The binder covers a mostly helical surface on a TIR domain from Firmicutes bacterium CAG:582, where aromatic side chains lie among lysines, asparagines and other polar residues. The binder is a nanobody, numbered sequentially along its chain. All structures and outcomes here come from computational prediction, and none has been measured.

Target sequence: MKERYVIEFYNHTKKDFDDVWNIEHDYLEPETISSVEQVMIWDRKNRDIHIFVRDAIFDCVVGEMTLLPLTDKQFTDFMKNELSDTELNYKSLESYEDNNTYNLLISAVAVDKKYRDDKLVLSYLLKGINKKINDLMNRGIKFKNMCAEGQTLDGQKFIKNFLNLKEKCITKEGYKLYSFDDEKDFFKWYKKFPVYIEEYDRRKS

Starting nanobody: QVQLVESGGGLVQVGGSLRLSCVVSGSGFFLYVPGWYRQAPGKRREMVADINFFGSTDYAGSVKGRFTISRDNAKKTSYLQMNNVKPEDTGVYYCRLDFLTDYWGQGTQVTVSS

Structure prediction before any mutation:
Amino acid sequence: MKERYVIEFYNHTKKDFDDVWNIEHDYLEPETISSVEQVMIWDRKNRDIHIFVRDAIFDCVVGEMTLLPLTDKQFTDFMKNELSDTELNYKSLESYEDNNTYNLLISAVAVDKKYRDDKLVLSYLLKGINKKINDLMNRGIKFKNMCAEGQTLDGQKFIKNFLNLKEKCITKEGYKLYSFDDEKDFFKWYKKFPVYIEEYDRRKS
Amino acid sequence: QVQLVESGGGLVQVGGSLRLSCVVSGSGFFLYVPGWYRQAPGKRREMVADINFFGSTDYAGSVKGRFTISRDNAKKTSYLQMNNVKPEDTGVYYCRLDFLTDYWGQGTQVTVSS
């Protein structure tokens, strides 16, 4: 029996980004959502940032995660609420280069509301981020920290409990900014995350 | 189903210590975020502490430095160590498991006597 859900790392279509845009509008404030045109420009600049889960039966994207590489300056600016991901363009978005070190921004994590009770979609997303980071590090890419913005209670729970990030400050809009305390915490999370995913998969039935 | 059984409540003198336990039955304990909430008479139920899979903890400001939450995954148990207790710690303490679905225990009474 073919699997209903498919994780996709590459070759995303405009329709796929349209699906993601609709999912994000159920969760995020409209002014914080990048346009489809912008995220397609991002995808052209760096093909390693978008992770989608497709419902193969209905042929639509039902879950997504977006991972943006940040320089140290961009990371500092983000954590001071002086940079948002919507301000990243073709020029300022980083491409991955071997032996370079980046900070990782988790720009979006969303599952279609109709699919929230289906634990498999989130399971594929968790496997997707793990595989993506692992593949990048095997190419010689290095990571030193991770950050995210939590706009909703569910987003904040995800950031705190799945990514183990620490709340650092609150923006003027009331959103919470999270990061690790230091690089040691990133590696502790990275080593333990596969175990977390295995336990998550064991929860079926 | 997931079931939660609290124990360890009772009477404790001001400045004393008490250890609450929450034993969880059912699968999936490791992923849940065990926590403790409390409710004093006439007040809202408030968060006291929680602990995630990675061992990271959060505490209410009123208990930070005095209470310690821990978990034992092999025993499917969470613990709340209450040290240097104060009269305002009196209340019913509820075990909570938070993840996709919230589960609550029936509560255990803690009474701090002067």

At the start, CDR1 lies against the target helix bearing Tyr196, Glu199 and Tyr200. CDR2 meets the stretch from Lys160 to Asn164 and nearby aromatics, and CDR3 reaches Lys119, Lys157, Phe162 and Tyr200. Each variant is made from the working design, the best so far, and compared with it. Below, residues numbered above 114 belong to the target and the rest to the binder.

The first variant is L100N in CDR3, where leucine rests against the target's Lys119. Predicted affinity is essentially unchanged. Asparagine keeps that contact, while Phe30 loses Glu199. The lysine seems to accept a polar neighbor as readily as an aliphatic one. The working design keeps Leu100.

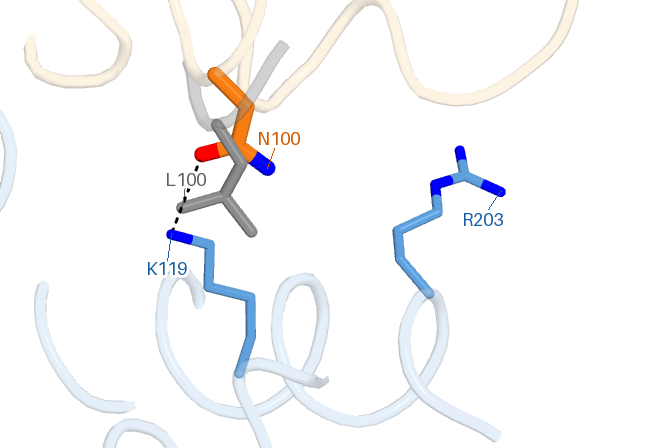
L100N beside the target's Lys119 and Arg203, with the old side chain gray, the new one orange and target residues blue. The close-ups each come from a single predicted structure, whose polar contacts are dashed; the description keeps to bonds found in a majority of the models.

S56G removes a CDR2 hydroxyl that hydrogen bonds to the target's Asn164. The change is computed to be neutral. Glycine only grazes Asn164 and Lys166, so the bond probably contributes little, as is common where water can replace a partner. Ser56 stays.

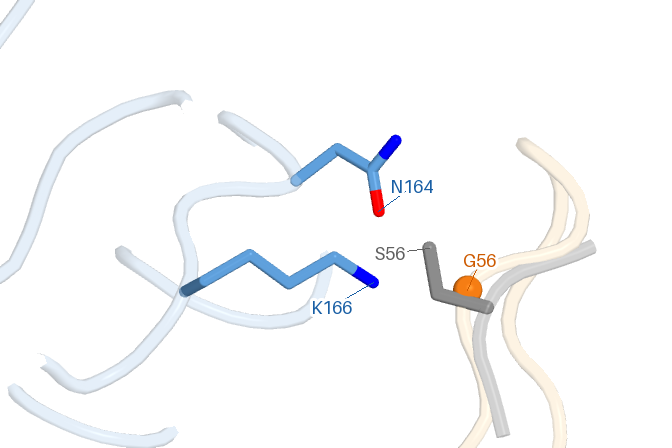
S56G with the target's Asn164 and Lys166.

D58Y replaces a CDR2 aspartate that forms a salt bridge with the target's Lys160. Predicted affinity holds level. Tyrosine lies against the same lysine and hydrogen bonds to the backbone of Leu165, which may repay the lost charge pair. The change is not carried forward.

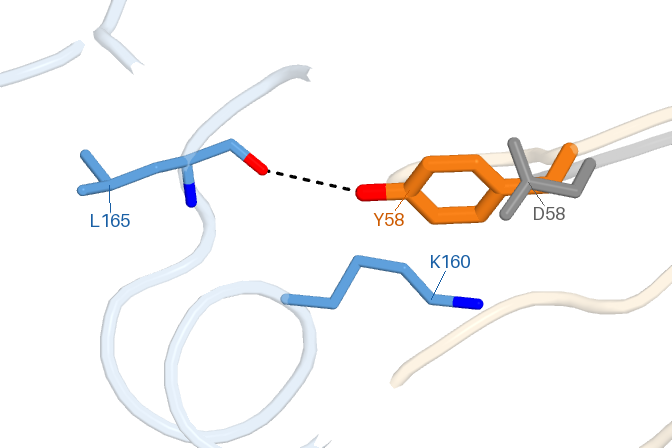
D58Y with the target's Lys160 and Leu165.

F99L/L100F swaps two CDR3 side chains. Phe99 touches the target's Phe162 and Tyr200, and Leu100 touches Lys119. Predicted affinity increases. Leu99 keeps Phe162, and Phe100 spans Lys119, Tyr200 and Arg203, though Phe54 loses Tyr196. A ring at 100 may suit the tyrosine and the long stems of the basic residues, but neither change is tested alone, so the credit is shared. Both enter the working design.

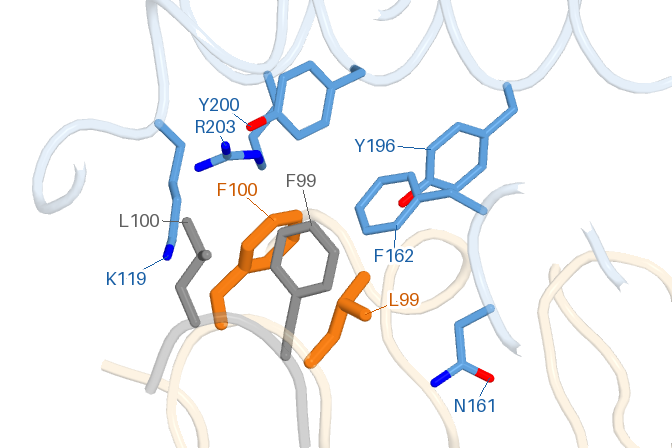
F99L/L100F among the target's Lys119, Phe162, Tyr200 and Arg203.

F53M puts a flexible chain in place of a CDR2 ring that sits against the target's Lys192 and Tyr196. This is computed to be unfavorable. Methionine touches Phe162 and Tyr196. Elsewhere, Phe30 and Phe54 gain Tyr196 and Ser56 bonds to Lys166, while Leu31 loses Glu199 and Phe100 loses Tyr200. A rigid, flat side chain probably fits this aromatic area better, and Phe53 stays.

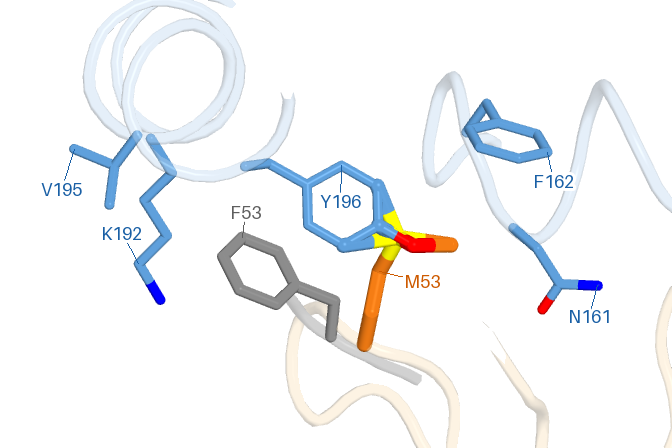
F53M near the target's Phe162, Lys192 and Tyr196.

In CDR1, F30L alters a residue that leans on the target's Glu199. There is no appreciable difference in predicted affinity. Leucine makes the same contact, suggesting that it does not need a ring. The working design retains Phe30.

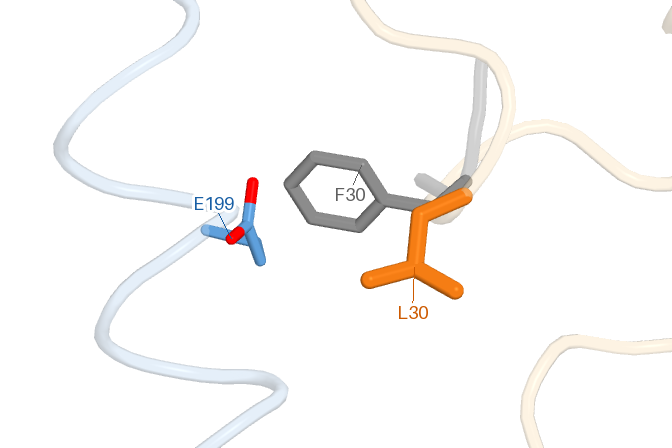
F30L next to the target's Glu199.

L99P changes the CDR3 leucine that contacts the target's Phe162. Predicted affinity decreases sharply. The complex can no longer be modelled with confidence, so there are no new contacts to read. Proline restricts the backbone and lacks an amide hydrogen, and may distort a loop that accommodates both phenylalanine and leucine here. Leu99 is kept.

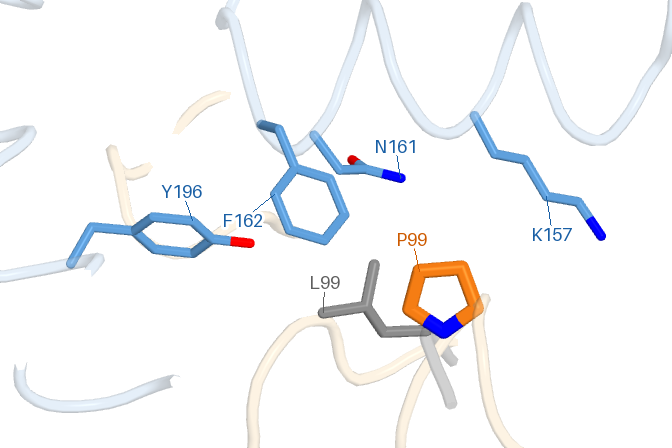
L99P with the target's Lys157, Asn161, Phe162 and Tyr196.

F53M/D58Y combines two earlier changes, removing the ring that meets the target's Lys192 and Tyr196 and the salt bridge to Lys160. The pair is computed to be unfavorable. The binder shifts, with Met53 touching Phe162 and Tyr196 and making a backbone hydrogen bond to the latter, and Tyr58 lying against Lys160. Leu31 trades Glu199 and Arg203 for Phe162, and Phe100 again loses Tyr200. Given the single variants, methionine is the likelier cause. Neither change is adopted.

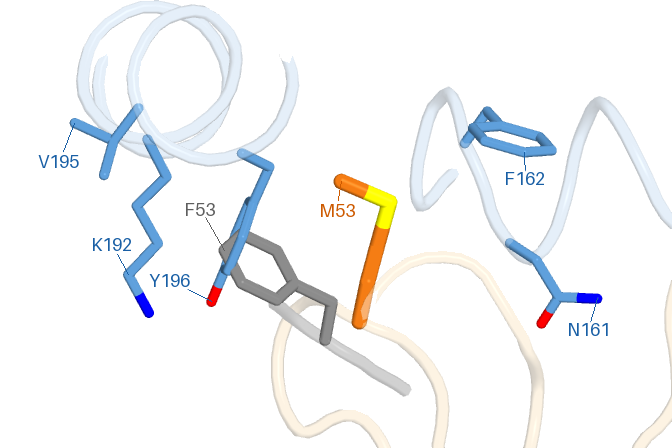
The F53M change of this pair, with the target's Phe162, Lys192 and Tyr196.

F54L shrinks a CDR2 side chain that contacts the target's Phe162, Asn164, Trp189, Lys192 and Phe193. Predicted affinity increases. Leucine sits against Asn164, Phe193 and Tyr196, and the binder settles into a different position. Leu31 leaves Tyr196, Glu199 and Arg203 to touch Phe162 and form a backbone hydrogen bond with Asn161, and Phe30 gains Tyr200. The smaller residue may let the neighboring loops seat better, outweighing its own lost contacts. Leu54 joins the working design.

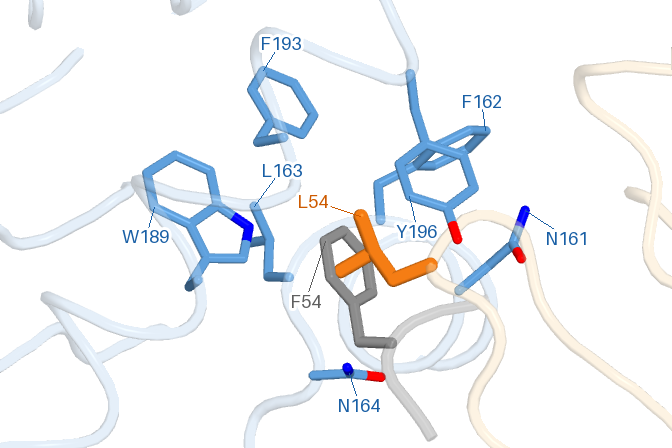
F54L among the target's Phe162, Asn164, Trp189, Phe193 and Tyr196.

Y32F takes the hydroxyl off a CDR1 tyrosine that now lies against the target's Lys119. Predicted affinity decreases. The ring still meets Lys119, Leu54 gains Lys192, Leu99 gains a backbone hydrogen bond to Lys157, and Phe30 loses Glu199. These contacts do not clearly explain the decrease. Tyr32 remains.

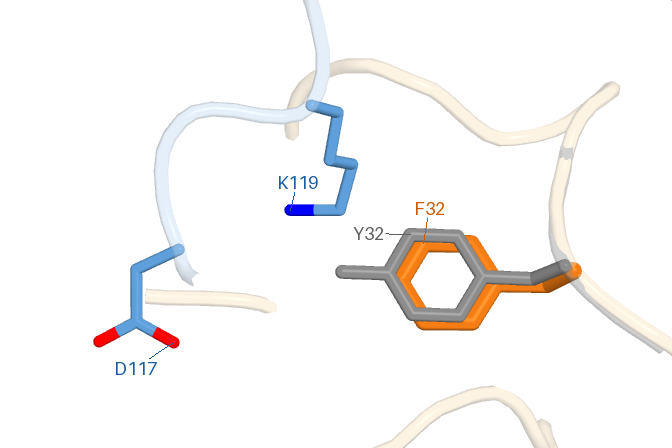
Y32F with the target's Asp117 and Lys119.

F30Y adds a hydroxyl to a ring that now touches the target's Tyr196, Glu199 and Tyr200. The computed effect is negligible. Tyrosine only brushes Ser123 and Tyr196. Leu31 loses Tyr200 and Phe53 loses Ile197, while Leu54 gains Lys192 and Leu99 bonds to Lys157 through its backbone. As with leucine at 30, the result suggests that little depends on this exact side chain. Phe30 stays.

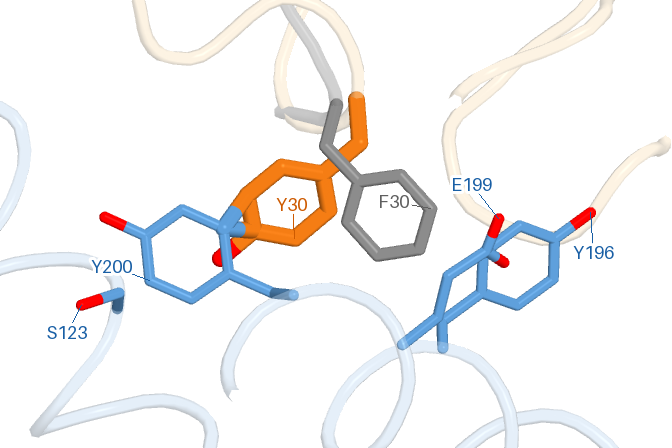
F30Y near the target's Ser123, Tyr196, Glu199 and Tyr200.

N52V/F53W changes adjacent CDR2 residues. Asn52 hydrogen bonds to the target's Asn164 and to the backbone of Lys160 and Asn161. Phe53 now makes a backbone hydrogen bond to Asn161 and nestles among Asn161, Phe162, Phe193, Tyr196 and Ile197. The variant is computed to be strongly unfavorable, and no reliable binding position emerges. Tryptophan may be too large for the site, or the branched valine may disturb the loop, and the two effects cannot be separated. Both changes are dropped.

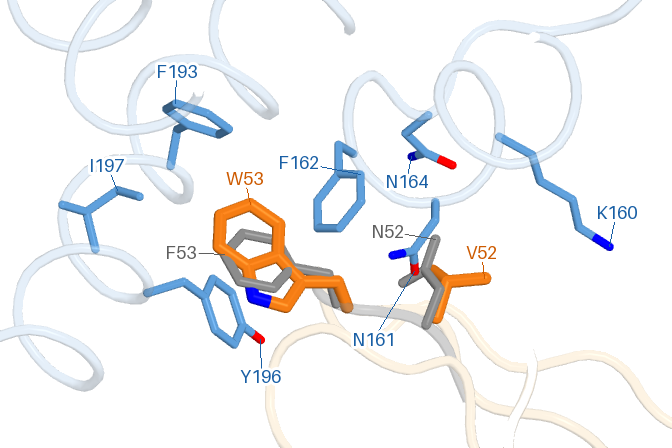
N52V/F53W with the target's Lys160, Asn161, Phe162, Asn164, Phe193 and Tyr196.

N52Y/D98Q replaces the same hydrogen-bonding asparagine, along with the CDR3 aspartate that forms a salt bridge with the target's Lys157. Predicted affinity stays about where it was. Tyr52 lies along Lys160 and Asn161, and Gln98 hydrogen bonds to Lys157. Leu31 gains Leu126, Tyr32 bonds to the backbone of Asp117, and Leu54 trades Asn164 for Phe162, while Ser56 loses Asn164 and Leu99 loses Lys119. The new contacts may offset the old, so neither Asn52's bonds nor the salt bridge appears indispensable. The working design is unchanged.

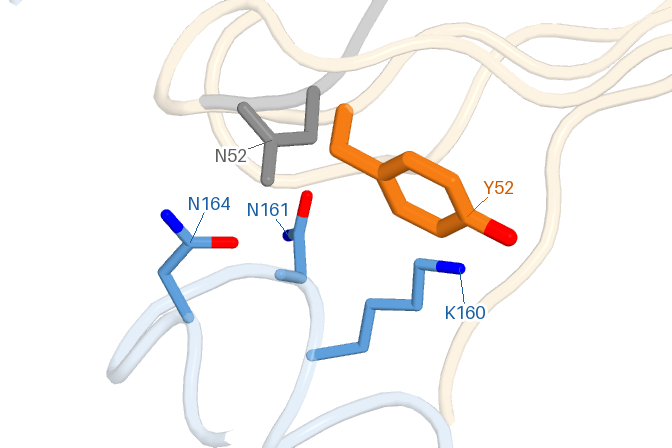
The N52Y change of this pair, with the target's Lys160, Asn161 and Asn164.

G55Y places a large side chain on a CDR2 glycine that scarcely reaches the target's Tyr196. The change is computed to be favorable. Tyr55 packs against Tyr196, Leu99 gains a backbone hydrogen bond to Lys157, and Ser56 loses its bond to Asn164. The gain probably comes from covering aromatic surface that glycine leaves open, and the lost bond seemed to matter little in S56G. Tyr55 is carried forward.

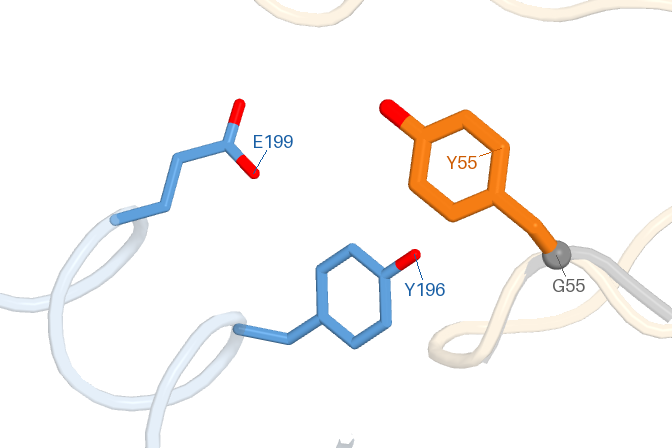
G55Y with the target's Tyr196 and Glu199.

G28F alters a CDR1 glycine that has no consistent contact with the target. Predicted affinity increases. The new ring reaches the target's Lys119, Leu120 and Tyr200. Phe30 loses Arg203, Leu31 loses Tyr200, and the backbone bond from Leu99 to Lys157 disappears. Burying a ring against leucine, tyrosine and a lysine stem plausibly more than covers these losses. Phe28 enters the working design.

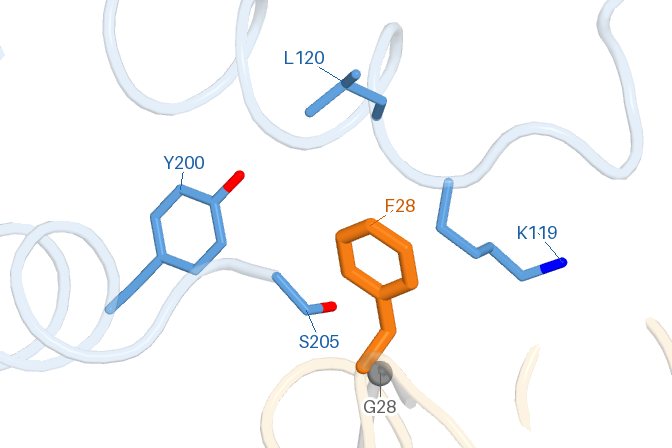
G28F with the target's Lys119, Leu120, Tyr200 and Ser205.

F53M is tried in this altered setting, where the ring contacts the target's Asn161, Phe162, Phe193, Tyr196 and Ile197. Predicted affinity decreases. Methionine retains only Phe162 and Phe193. The backbone bonds to Asn161 from both residue 53 and Leu31 are lost, although Leu99 regains its bond to Lys157. As in the earlier variants, methionine seems unable to fill the site as the ring does. Phe53 is kept.

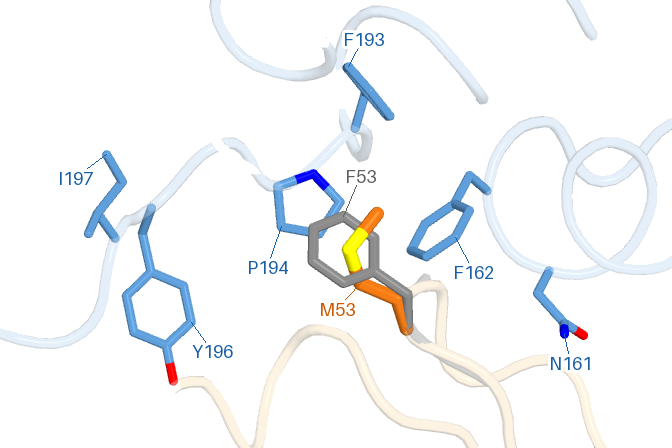
F53M among the target's Asn161, Phe162, Phe193, Tyr196 and Ile197.

F30Y is also revisited, with Phe30 now touching only the target's Tyr200. It is computed to be neither favorable nor unfavorable. Tyrosine keeps that contact, and its hydroxyl apparently adds nothing useful. Phe30 stays.

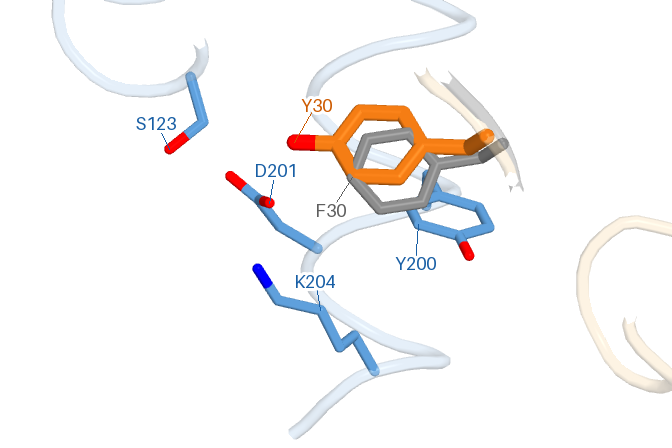
F30Y with the target's Ser123, Tyr200, Asp201 and Lys204.

The best design overall carries G28F/F54L/G55Y/F99L/L100F. Its predicted affinity is far higher than that of the starting nanobody, and its interface is modelled with confidence.

Final nanobody: QVQLVESGGGLVQVGGSLRLSCVVSGSFFFLYVPGWYRQAPGKRREMVADINFLYSTDYAGSVKGRFTISRDNAKKTSYLQMNNVKPEDTGVYYCRLDLFTDYWGQGTQVTVSS

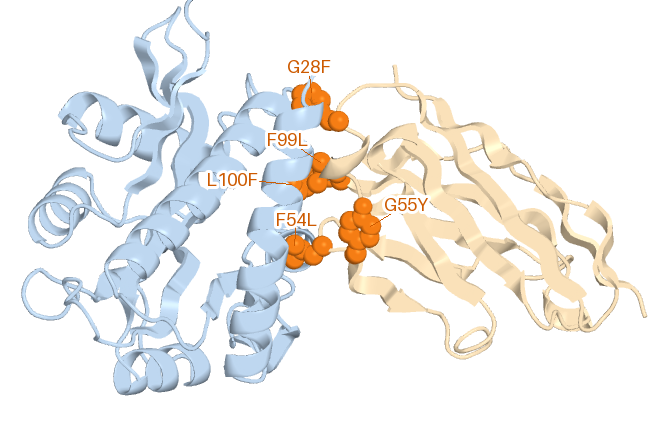
The whole final complex, with the target pale blue, the binder pale orange and the side chains that differ from the start as orange spheres.

On this target, the predictions favor well-fitted hydrophobic side chains around Phe162, Phe193 and Tyr196. In the binder, that means phenylalanine at 53, the smaller leucine at 54 and tyrosine at 55, with the backbones of Leu31 and Phe53 hydrogen bonded to the target's Asn161. They also favor a ring at 28 against the target's Lys119, Leu120 and Tyr200, and tyrosine at 32 beside Lys119. In CDR3 they favor Leu99 together with Phe100, which end up against Lys119 and Phe162, and against Leu122 and Asp154, respectively.

Position 30 accepts leucine or either ring tried, and the polar contacts from 56 and 58, or from 52 and 98 together, can be altered with little computed effect. The predictions argue against methionine at 53, phenylalanine at 32 and, most strongly, proline at 99 or valine at 52 paired with tryptophan at 53.